# Side-chain substitutions in a minibinder against a streptococcal regulator

## The starting design and its placement

The starting design was a 63-residue minibinder that laid a helix and four strands against a largely helical surface of its target, the regulator of polyketide synthase expression from Streptococcus.

Target sequence, possibly one domain of the protein: MTSKDQLQQLFPKGRISTSRSESEELQLPLSEGVWFTLSKEDLTERELGLVELLLGELTQESQHPWAHYFHGTGPIPQELTTLQVIHAHIWTVSDEDGRQAWLDMMTKLLPNLKAYYTTNGHDYTFVLEQSTLFDVREILGDTLSAMEFDFGLRMTLFLGQMWPEKVVGLWPKLVMAEQSIFANWRTHHHQSNLLTFSQLYLWAGQLYPVFKEGLAPLIVHQQLEKEILALWQEGAVLTKAAQSLYIHRNTLQYRLDKWYDWTGLQLKDLTDLAVCYMVIVDMNL

Starting binder sequence: MKKSKSKYYLVFEAGKRTYRIKISKKAFEGLKKYFEKQFGSPDYTIKDEDGREFRARFEEVKE

Computed backbone of the complex, before any changes:
Amino acid sequence: MTSKDQLQQLFPKGRISTSRSESEELQLPLSEGVWFTLSKEDLTERELGLVELLLGELTQESQHPWAHYFHGTGPIPQELTTLQVIHAHIWTVSDEDGRQAWLDMMTKLLPNLKAYYTTNGHDYTFVLEQSTLFDVREILGDTLSAMEFDFGLRMTLFLGQMWPEKVVGLWPKLVMAEQSIFANWRTHHHQSNLLTFSQLYLWAGQLYPVFKEGLAPLIVHQQLEKEILALWQEGAVLTKAAQSLYIHRNTLQYRLDKWYDWTGLQLKDLTDLAVCYMVIVDMNL
Amino acid sequence: MKKSKSKYYLVFEAGKRTYRIKISKKAFEGLKKYFEKQFGSPDYTIKDEDGREFRARFEEVKE
């Protein structure tokens, strides 16, 4: 309330808007759907720094309960059996109606969605209670281009890893690391895409040690070290790996199916297998 | 009769830590193509948020 009058006094060239802007403008939230908008060109270096600090404080105070949880400043809003987060970055949007239509579509495509939020209008977090019954990669992979065309958006989606409650104590750190590797990816790659956890882990996962801290206990719990090593040595060929382990292929397939049901990682897929193998190699170093 | 064999590695360097993963020739060729297609290069350097350099590369060592 008074911040509106104070902001206008401090920044006379600022304007009140009901639409989101990106790149060249800063937007301070006044109320739902209403912003005080400033052009970066109209700000001194000091003013820009102060406004960016203020945006950080406002975002923190108004953060969604799930945002508070992931930042370590609040309790888990709802207990889940398996957490998956979809990270979305909007590069461009034609208008707010398109953005809202996209959000409505995401809600329809993800029946296991528990919440979504954004802290800056460009980066969205979708919190899922996930299981392999919903092939999120296929659903979103098949619809990404259509959503961009129909709603006037350019975006990149990053499908975070399925994290079972076994590692619930690490969930905030894992999700924040997912945000960080995704942000790093976007400084190097600007085209629309659908990214998987295994893809980004292969790209630069070694920068984020918490990922192995999350995956290693899962591999150990399922006692899959020998199976992963055998599959790696045999190029992900199930029958050859089973022969080298002196077990029936159906036994090995059952263990891989349990792992998939629990984590969403397919050990017969070379990229998912490589991730798990790299975790095992690091555990033995 | 038998010629020298090559060993193949996927190498990550993050700060002072080097992480060399021995891989088969087939995996070397396949992952190298995957990195080129998906990441734009099989040899790249990036920086984390703290300015630390991270490098990924493929290495063949002939014996």
């Amino acid at each position: 309330m008074t911040s509106k009058d104070q902001l206008q006094q401090l920044f006379p060239k600022g304007r009140i808007s009901t639409s989101r802007s990106e790149s060249e403008e800063l937007q301070l939230p006044l109320s739902e759907g209403v912003w005080f908008t400033l052009s970066k060109e109209d700000l001194t270096e000091r003013e820009l720094g102060l406004v960016e600090l203020l945006l950080g404080e406002l975002t923190q105070e108004s953060q969604h309960p799930w945002a508070h949880y992931f930042h370590g400043t609040g309790p888990i809003p709802q207990e889940l059996t398996t957490l998956q987060v979809i990270h979305a970055h909007i590069w461009t949007v034609s208008d707010e109606d398109g953005r809202q239509a996209w959000l409505d579509m995401m809600t329809k495509l993800l029946p296991n969605l528990k919440a979504y939020y954004t802290t800056n209008g460009h980066d969205y977090t979708f919190v899922l209670e996930q299981s392999t019954l919903f092939d999120v990669r296929e659903i979103l992979g098949d619809t990404l281009s259509a959503m961009e065309f129909d709603f006037g958006l350019r975006m990149t989606l990053f499908l975070g890893q399925m994290w079972p409650e076994k590692v619930v104590g690490l969930w905030p750190k894992l999700v924040m690391a997912e945000q960080s590797i995704f942000a790093n990816w976007r400084t190097h790659h600007h085209q629309s895409n659908l990214l998987t956890f295994s893809q980004l882990y292969l790209w630069a996962g070694q920068l984020y040690p918490v990922f192995k801290e999350g995956l290693a206990p899962l591999i150990v719990h399922q006692q899959l070290e020998k199976e992963i090593l055998a599959l790696w040595q045999e190029g992900a060929v199930l029958t050859k790996a089973a022969q080298s382990l002196y077990i029936h292929r159906n036994t090995l397939q059952y263990r891989l199916d349990k792992w998939y049901d629990w984590t969403g990682l397919q050990l017969k897929d070379l990229t998912d297998l490589a991730v798990c193998y790299m975790v095992i190699v690091d555990m033995n170093l | 009769m038998k010629k020298s064999k090559s060993k193949y590695y996927l190498v990550f360097e993050a700060g002072k830590r080097t992480y060399r993963i021995k891989i088969s020739k087939k995996a070397f060729e396949g992952l190298k193509k995957y990195f080129e297609k998906q990441f734009g290069s099989p040899d790249y350097t990036i920086k984390d948020e703290d300015g630390r350099e991270f490098r990924a590369r493929f290495e063949e060592v002939k014996e």

All structures were computed rather than measured, so every effect on binding drawn from them is a prediction.

On the binder's helix, L31, Y34 and F35 met target L270, T271 and L202 respectively, while F39 nestled among target W185, Q199, L202 and W203. Strands 3 and 4 brought binder Y44, I46 and F54 against the target stretch from W203 to L207. On strand 2, binder Y19 lay against target Q206 and D282, and binder I21 against target Y277 and M278. In the following loop, binder I23 touched target W232. Each trial modified the running best, initially this design.

## Strands 2 and 3 and the helix

Trial 1 changed Y to R at position 44, and the binder's predicted hold on the target was much weaker. The tyrosine on strand 3 had rested on target W203 and hydrogen-bonded to its backbone. With arginine, the binder could not be placed reliably, suggesting that a flexible, charged chain was a poor substitute for the ring.

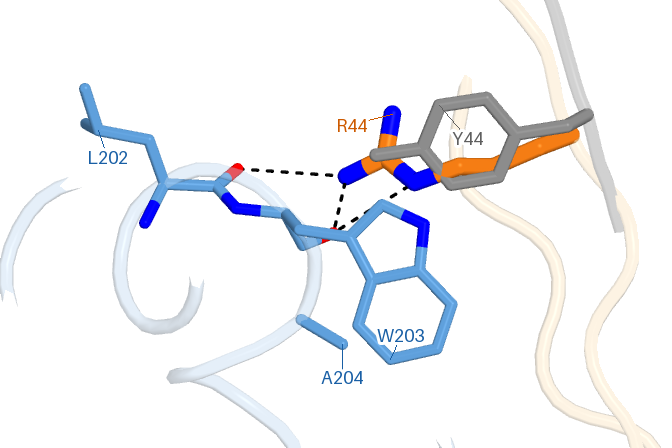
Y to R at position 44, with the old side chain in gray, the new one in orange and target L202, W203 and A204 in blue. Each close-up shows one of several predicted models, with close polar atoms joined by dashes; the text follows the consensus of the predictions, so the two can differ.

Trial 2 changed Y to H at position 19, and modelled binding moved neither up nor down appreciably. The tyrosine's contacts with target Q206 and D282 gave way to histidine contacts with target V281 and L285. The smaller ring apparently made an even exchange, and the starting design was retained.

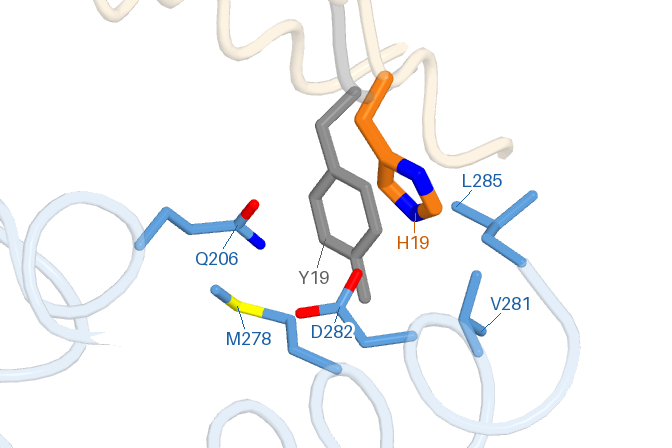
Y to H at position 19, shown with target Q206, M278, V281, D282 and L285.

Trial 3 combined Y to G at position 19 with F to M at position 39, and predicted affinity stood far below that of the running best. No dependable bound arrangement emerged. Glycine removed the side chain facing target Q206 and D282 and tends to destabilize strands, while methionine replaced a rigid ring beside target W185 and W203. Either could have been responsible.

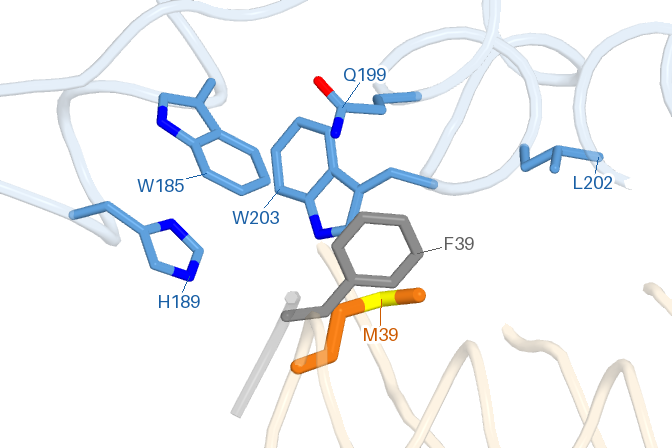
F to M at position 39, among target W185, H189, Q199, L202 and W203.

Trial 4 changed Y to L at position 19 and I to L at position 21, and the binder's computed grip was much stronger. Binder L19 preserved the contacts with target Q206 and D282 and added M278 and V281. Binder L21 stayed against target Y277 and M278 and also reached V281. The leucines probably fitted this hydrophobic patch more closely, although their contributions were not separated. The variant became the running best, and both were carried forward.

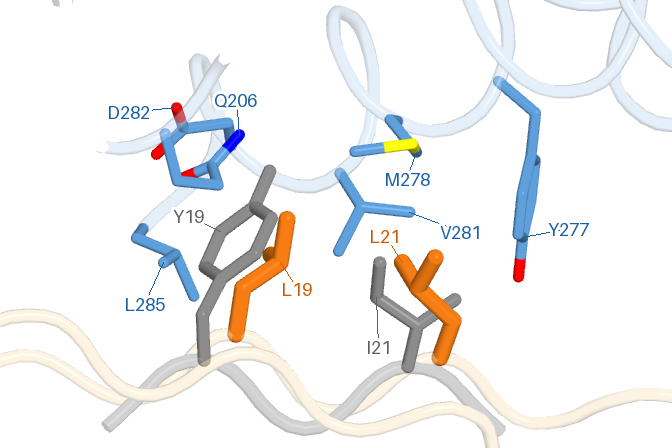
Y to L at position 19 and I to L at position 21, facing target Q206, Y277, M278, V281, D282 and L285.

## The surfaces around target W203 and W232

Trial 5 changed Y to E at position 44, and per the model, binding moved sharply downward from the running best. The binder no longer had a well-defined position on the target. Glutamate lacks the ring that had covered target W203, and it would ordinarily be unable to donate a hydrogen bond as the tyrosine hydroxyl can, which may explain the decline.

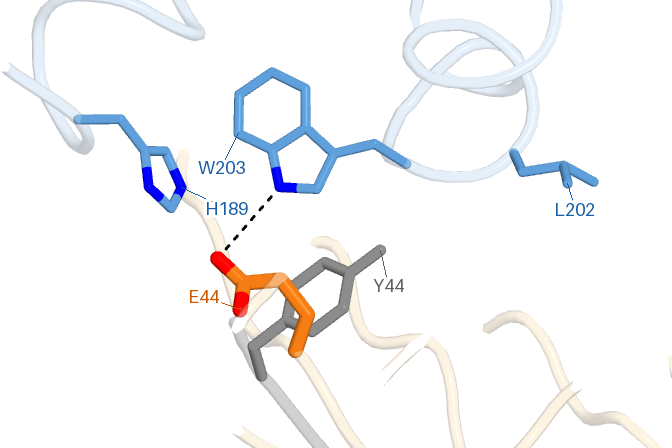
Y to E at position 44, beside target H189, L202 and W203.

Trial 6 paired I to Y at position 23 with F to V at position 54, and expected affinity stood far beneath that of the running best. Binder I23 had touched target W232, and binder F54 had spanned target W203, A204, Q206 and L207, but the variant yielded no trustworthy complex. Tyrosine may have crowded the loop, or valine may have been too short to cover the phenylalanine's surface.

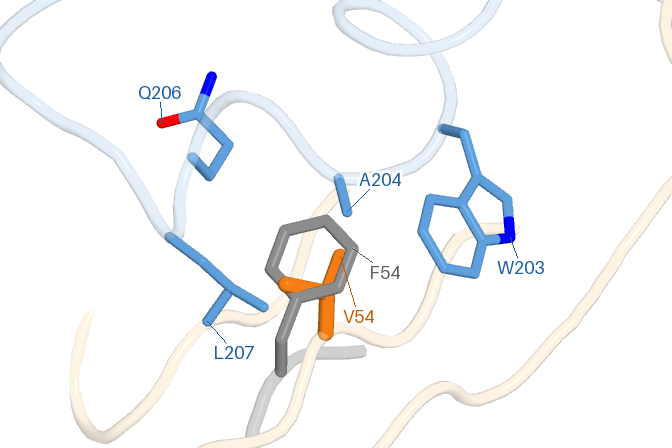
F to V at position 54, opposite target W203, A204, Q206 and L207.

Trial 7 changed L to M at position 31, and the binder's predicted hold was essentially unchanged. This helix position traded target L270 for W232, while binder A14 gained contact with target Q206. The site seemed to accept either hydrophobic side chain, and leucine was kept.

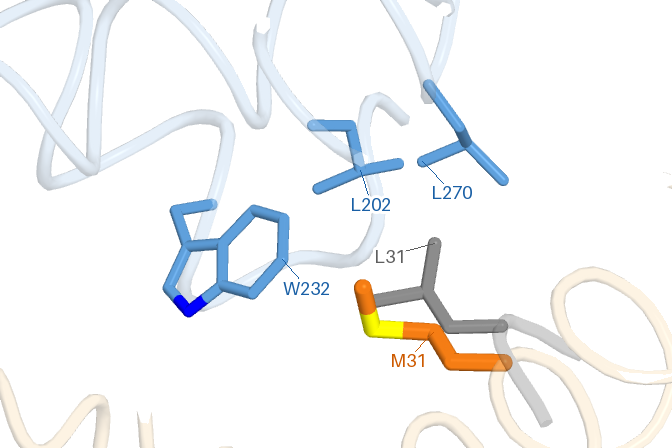
L to M at position 31, near target L202, W232 and L270.

Trial 8 changed I to Q at position 46, and modelled binding fell steeply relative to the running best. The isoleucine on strand 3 had sat against target H188, W203 and L207, whereas the glutamine variant's placement was uncertain. Burying an amide in these largely nonpolar surroundings probably cost hydrogen bonds to water that the target could not replace.

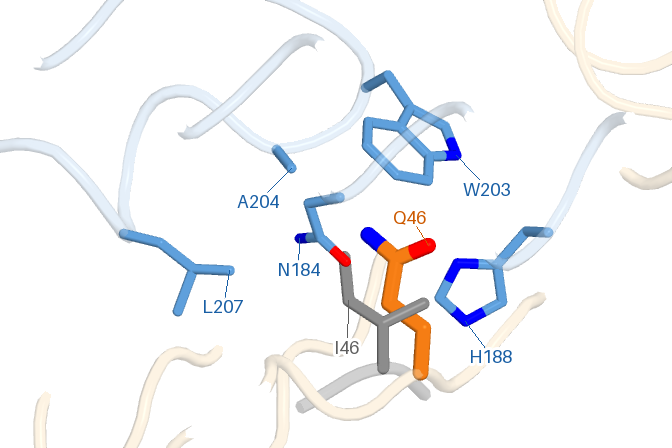
I to Q at position 46, with target N184, H188, W203, A204 and L207.

Trial 9 combined Y to E at position 44 with D to A at position 50, and computed affinity stood far below that of the running best. Binder D50 lay in a loop and had made no persistent target contact. As with E44 alone, no reliable complex formed in the model, so removing the loop's negative charge evidently did not compensate for losing the tyrosine at target W203.

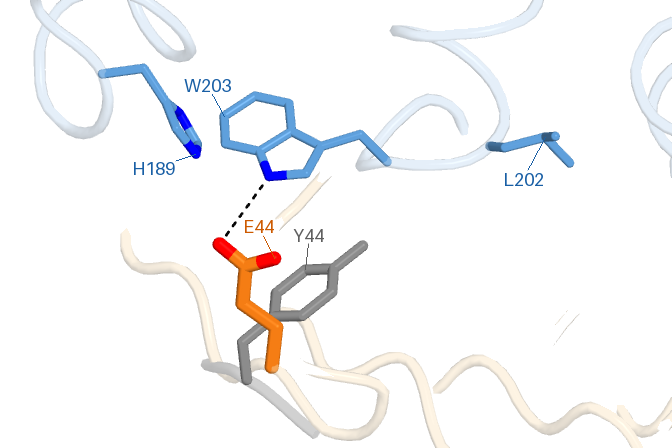
Y to E at position 44 in the double variant, alongside target H189, L202 and W203.

Trial 10 changed I to L at position 23 and Y to F at position 44, and the binder's expected hold was weaker. Binder L23 still met target W232, and F44 still lay on target W203, but without a hydroxyl it lost the hydrogen bond. Backbone hydrogen bonds from binder F39 to target H189 and from binder K47 to target N184 also disappeared. The missing hydroxyl was a plausible cause, though the loop substitution could have contributed.

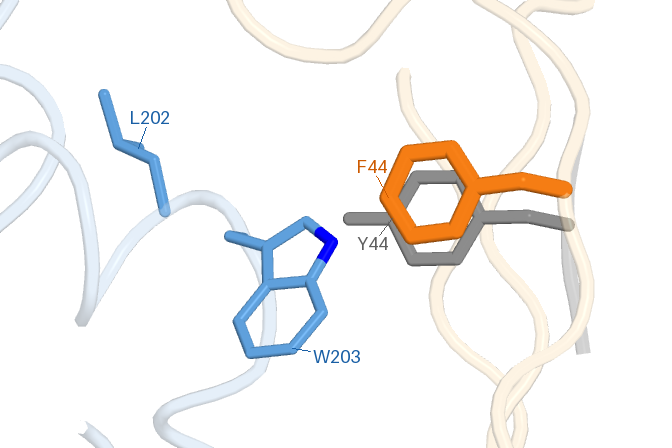
Y to F at position 44, next to target L202 and W203.

Trial 11 paired I to E at position 23 with D to E at position 48, and per the model, binding scarcely moved. Binder E23 remained against target W232, while position 48 on strand 3 exchanged contact with target L207 for a hydrogen bond to N184. Binder A27 and L31 reached target W232, and L31 also met target A274. These gains may have been offset by losing the same F39 and K47 backbone bonds and the contact between binder I46 and target H188. Neither substitution was retained.

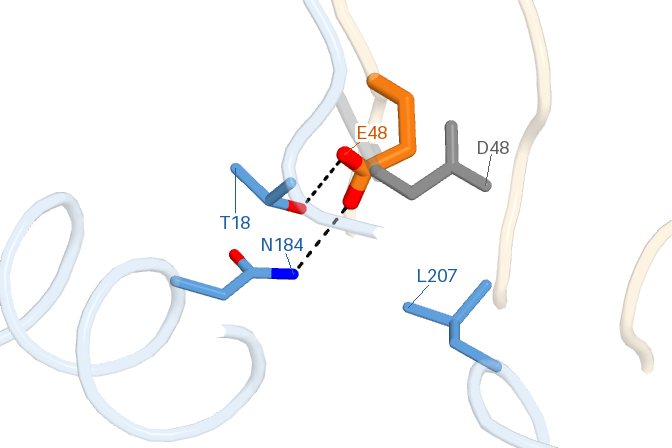
D to E at position 48, with the old binder overlaid on the new pose and target T18, N184 and L207 drawn.

## The binder's arginines and helix aromatics

Trial 12 changed R to A at position 17, and predicted affinity stood below that of the running best. The arginine on strand 2 had formed a salt bridge with target D282 and a hydrogen bond with Q206, while alanine made no lasting contact. The backbone hydrogen bond of binder K22 also shifted from target W232 to Y277. The arginine's polar interactions apparently outweighed any repulsion from nearby target K212.

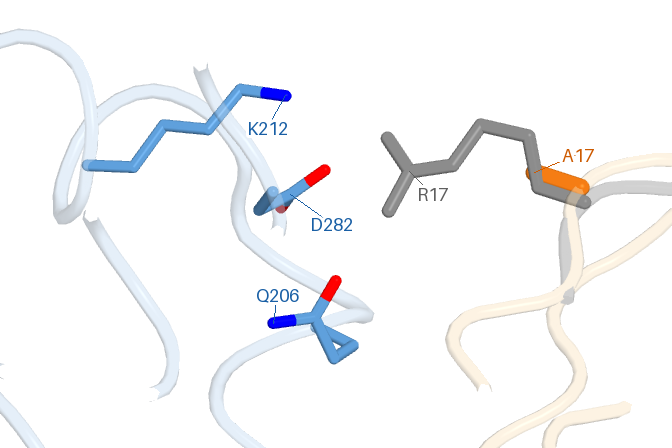
R to A at position 17, shown with target Q206, K212 and D282.

Trial 13 combined R to Y at position 17 with F to W at position 39, and the binder's modelled grip was much weaker. Its position on the target was left unresolved. Tyrosine could not supply the salt bridge to target D282, and tryptophan may have been too bulky for the space among target W185, L202 and W203, but the two effects could not be disentangled.

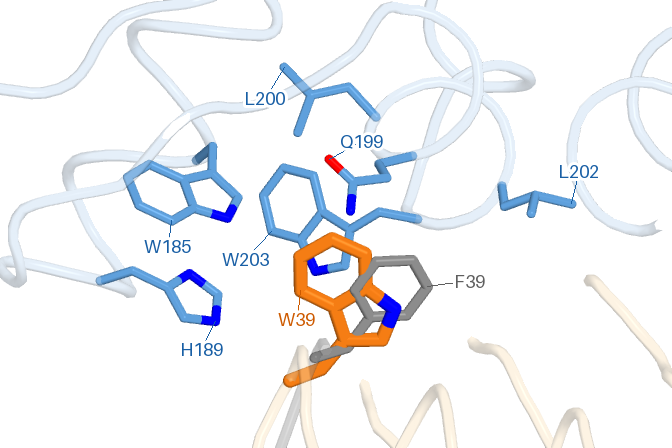
F to W at position 39, among target W185, H189, Q199, L200, L202 and W203.

Trial 14 changed F to L at position 35 and R to E at position 52, and computed binding dropped sharply from the running best. Leucine only grazed target L202, where the phenylalanine had rested. On strand 4, glutamate lost the arginine's hydrogen bond to the backbone of target L207. Binder Y34 gained a hydrogen bond to target Q199, but binder F39 parted from target L202, and the F39 and K47 backbone bonds were lost. Poorer coverage of L202, the charge reversal or both could have caused the decline.

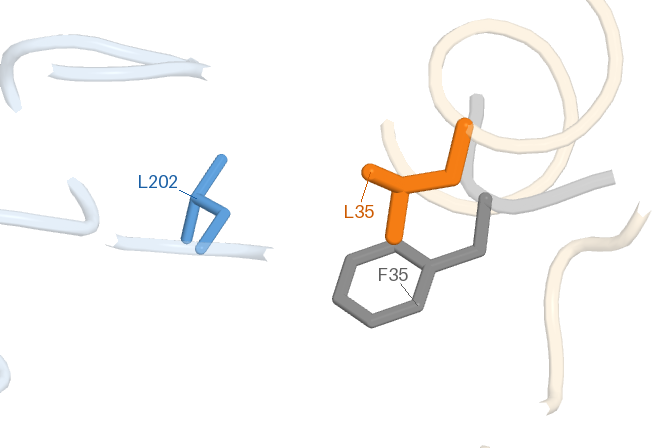
F to L at position 35, facing target L202.

## Strand 3 and the loop before the helix

Trial 15 changed I to L at position 46, and expected affinity stood about level with that of the running best. Leucine kept target H188 and W203 but lost L207. Binder K22 gained a backbone hydrogen bond to target Y277 as binder K47 lost its bond to target N184. Taken with the glutamine result, this suggested that hydrophobicity mattered more here than exact branching. Isoleucine stayed.

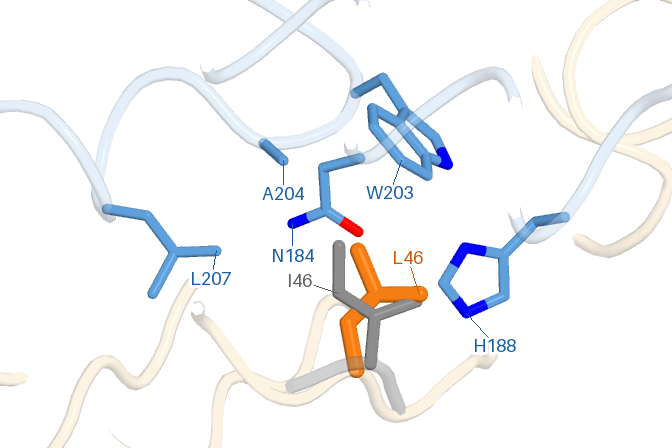
I to L at position 46, with target N184, H188, W203, A204 and L207.

Trial 16 changed I to A at position 23, and the binder's predicted hold was stronger. Alanine still touched target W232, and binder A27 joined it there. Binder K26 reached target G235 and binder A14 met target Q206, although the F39 backbone bond to target H189 was lost. The smaller side chain may have let the start of the helix settle closer to the target. Larger replacements had brought no predicted gain, though each had accompanied another substitution. Alanine was carried forward.

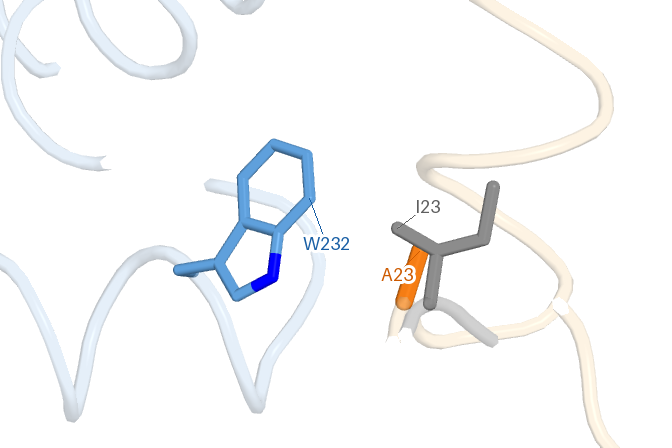
I to A at position 23, beside target W232.

## The resulting interface

The best design overall carried Y to L at position 19, I to L at position 21 and I to A at position 23. It was predicted to bind far better than the starting design, and its interface was modelled with confidence.

Final binder sequence: MKKSKSKYYLVFEAGKRTLRLKASKKAFEGLKKYFEKQFGSPDYTIKDEDGREFRARFEEVKE

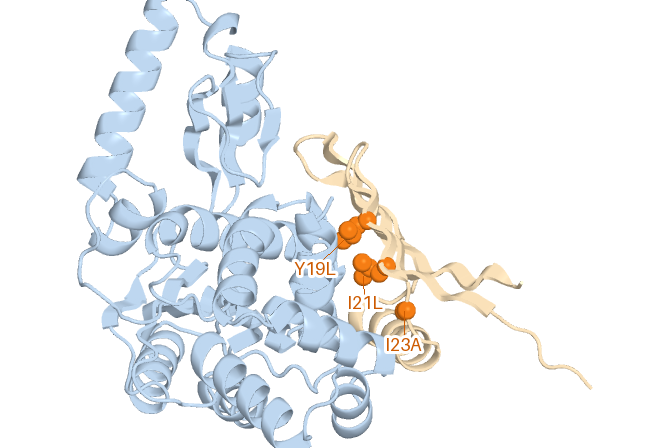
The whole final complex, with the target in pale blue, the binder in pale orange and side chains that differ from the start as orange spheres.

The predictions favored a broad hydrophobic interface supported by specific polar contacts. Around target L202 to L207, this meant tyrosine at binder position 44, isoleucine or leucine at 46, and probably phenylalanine at 35, 39 and 54, although those rings were replaced only in paired trials. Over target Y277, M278 and V281, it meant leucines together at binder positions 19 and 21. Near target W232, alanine was preferred at binder position 23, while position 31 accepted leucine or methionine. Arginine was favored at binder position 17, opposite target D282, and less certainly at 52.

The predictions argued most clearly against a charged side chain at binder position 44, a polar amide at 46 and removal of the arginine at 17. More tentatively, they disfavored glycine at 19, a bulky ring at 23 and changes in size at the interface phenylalanines.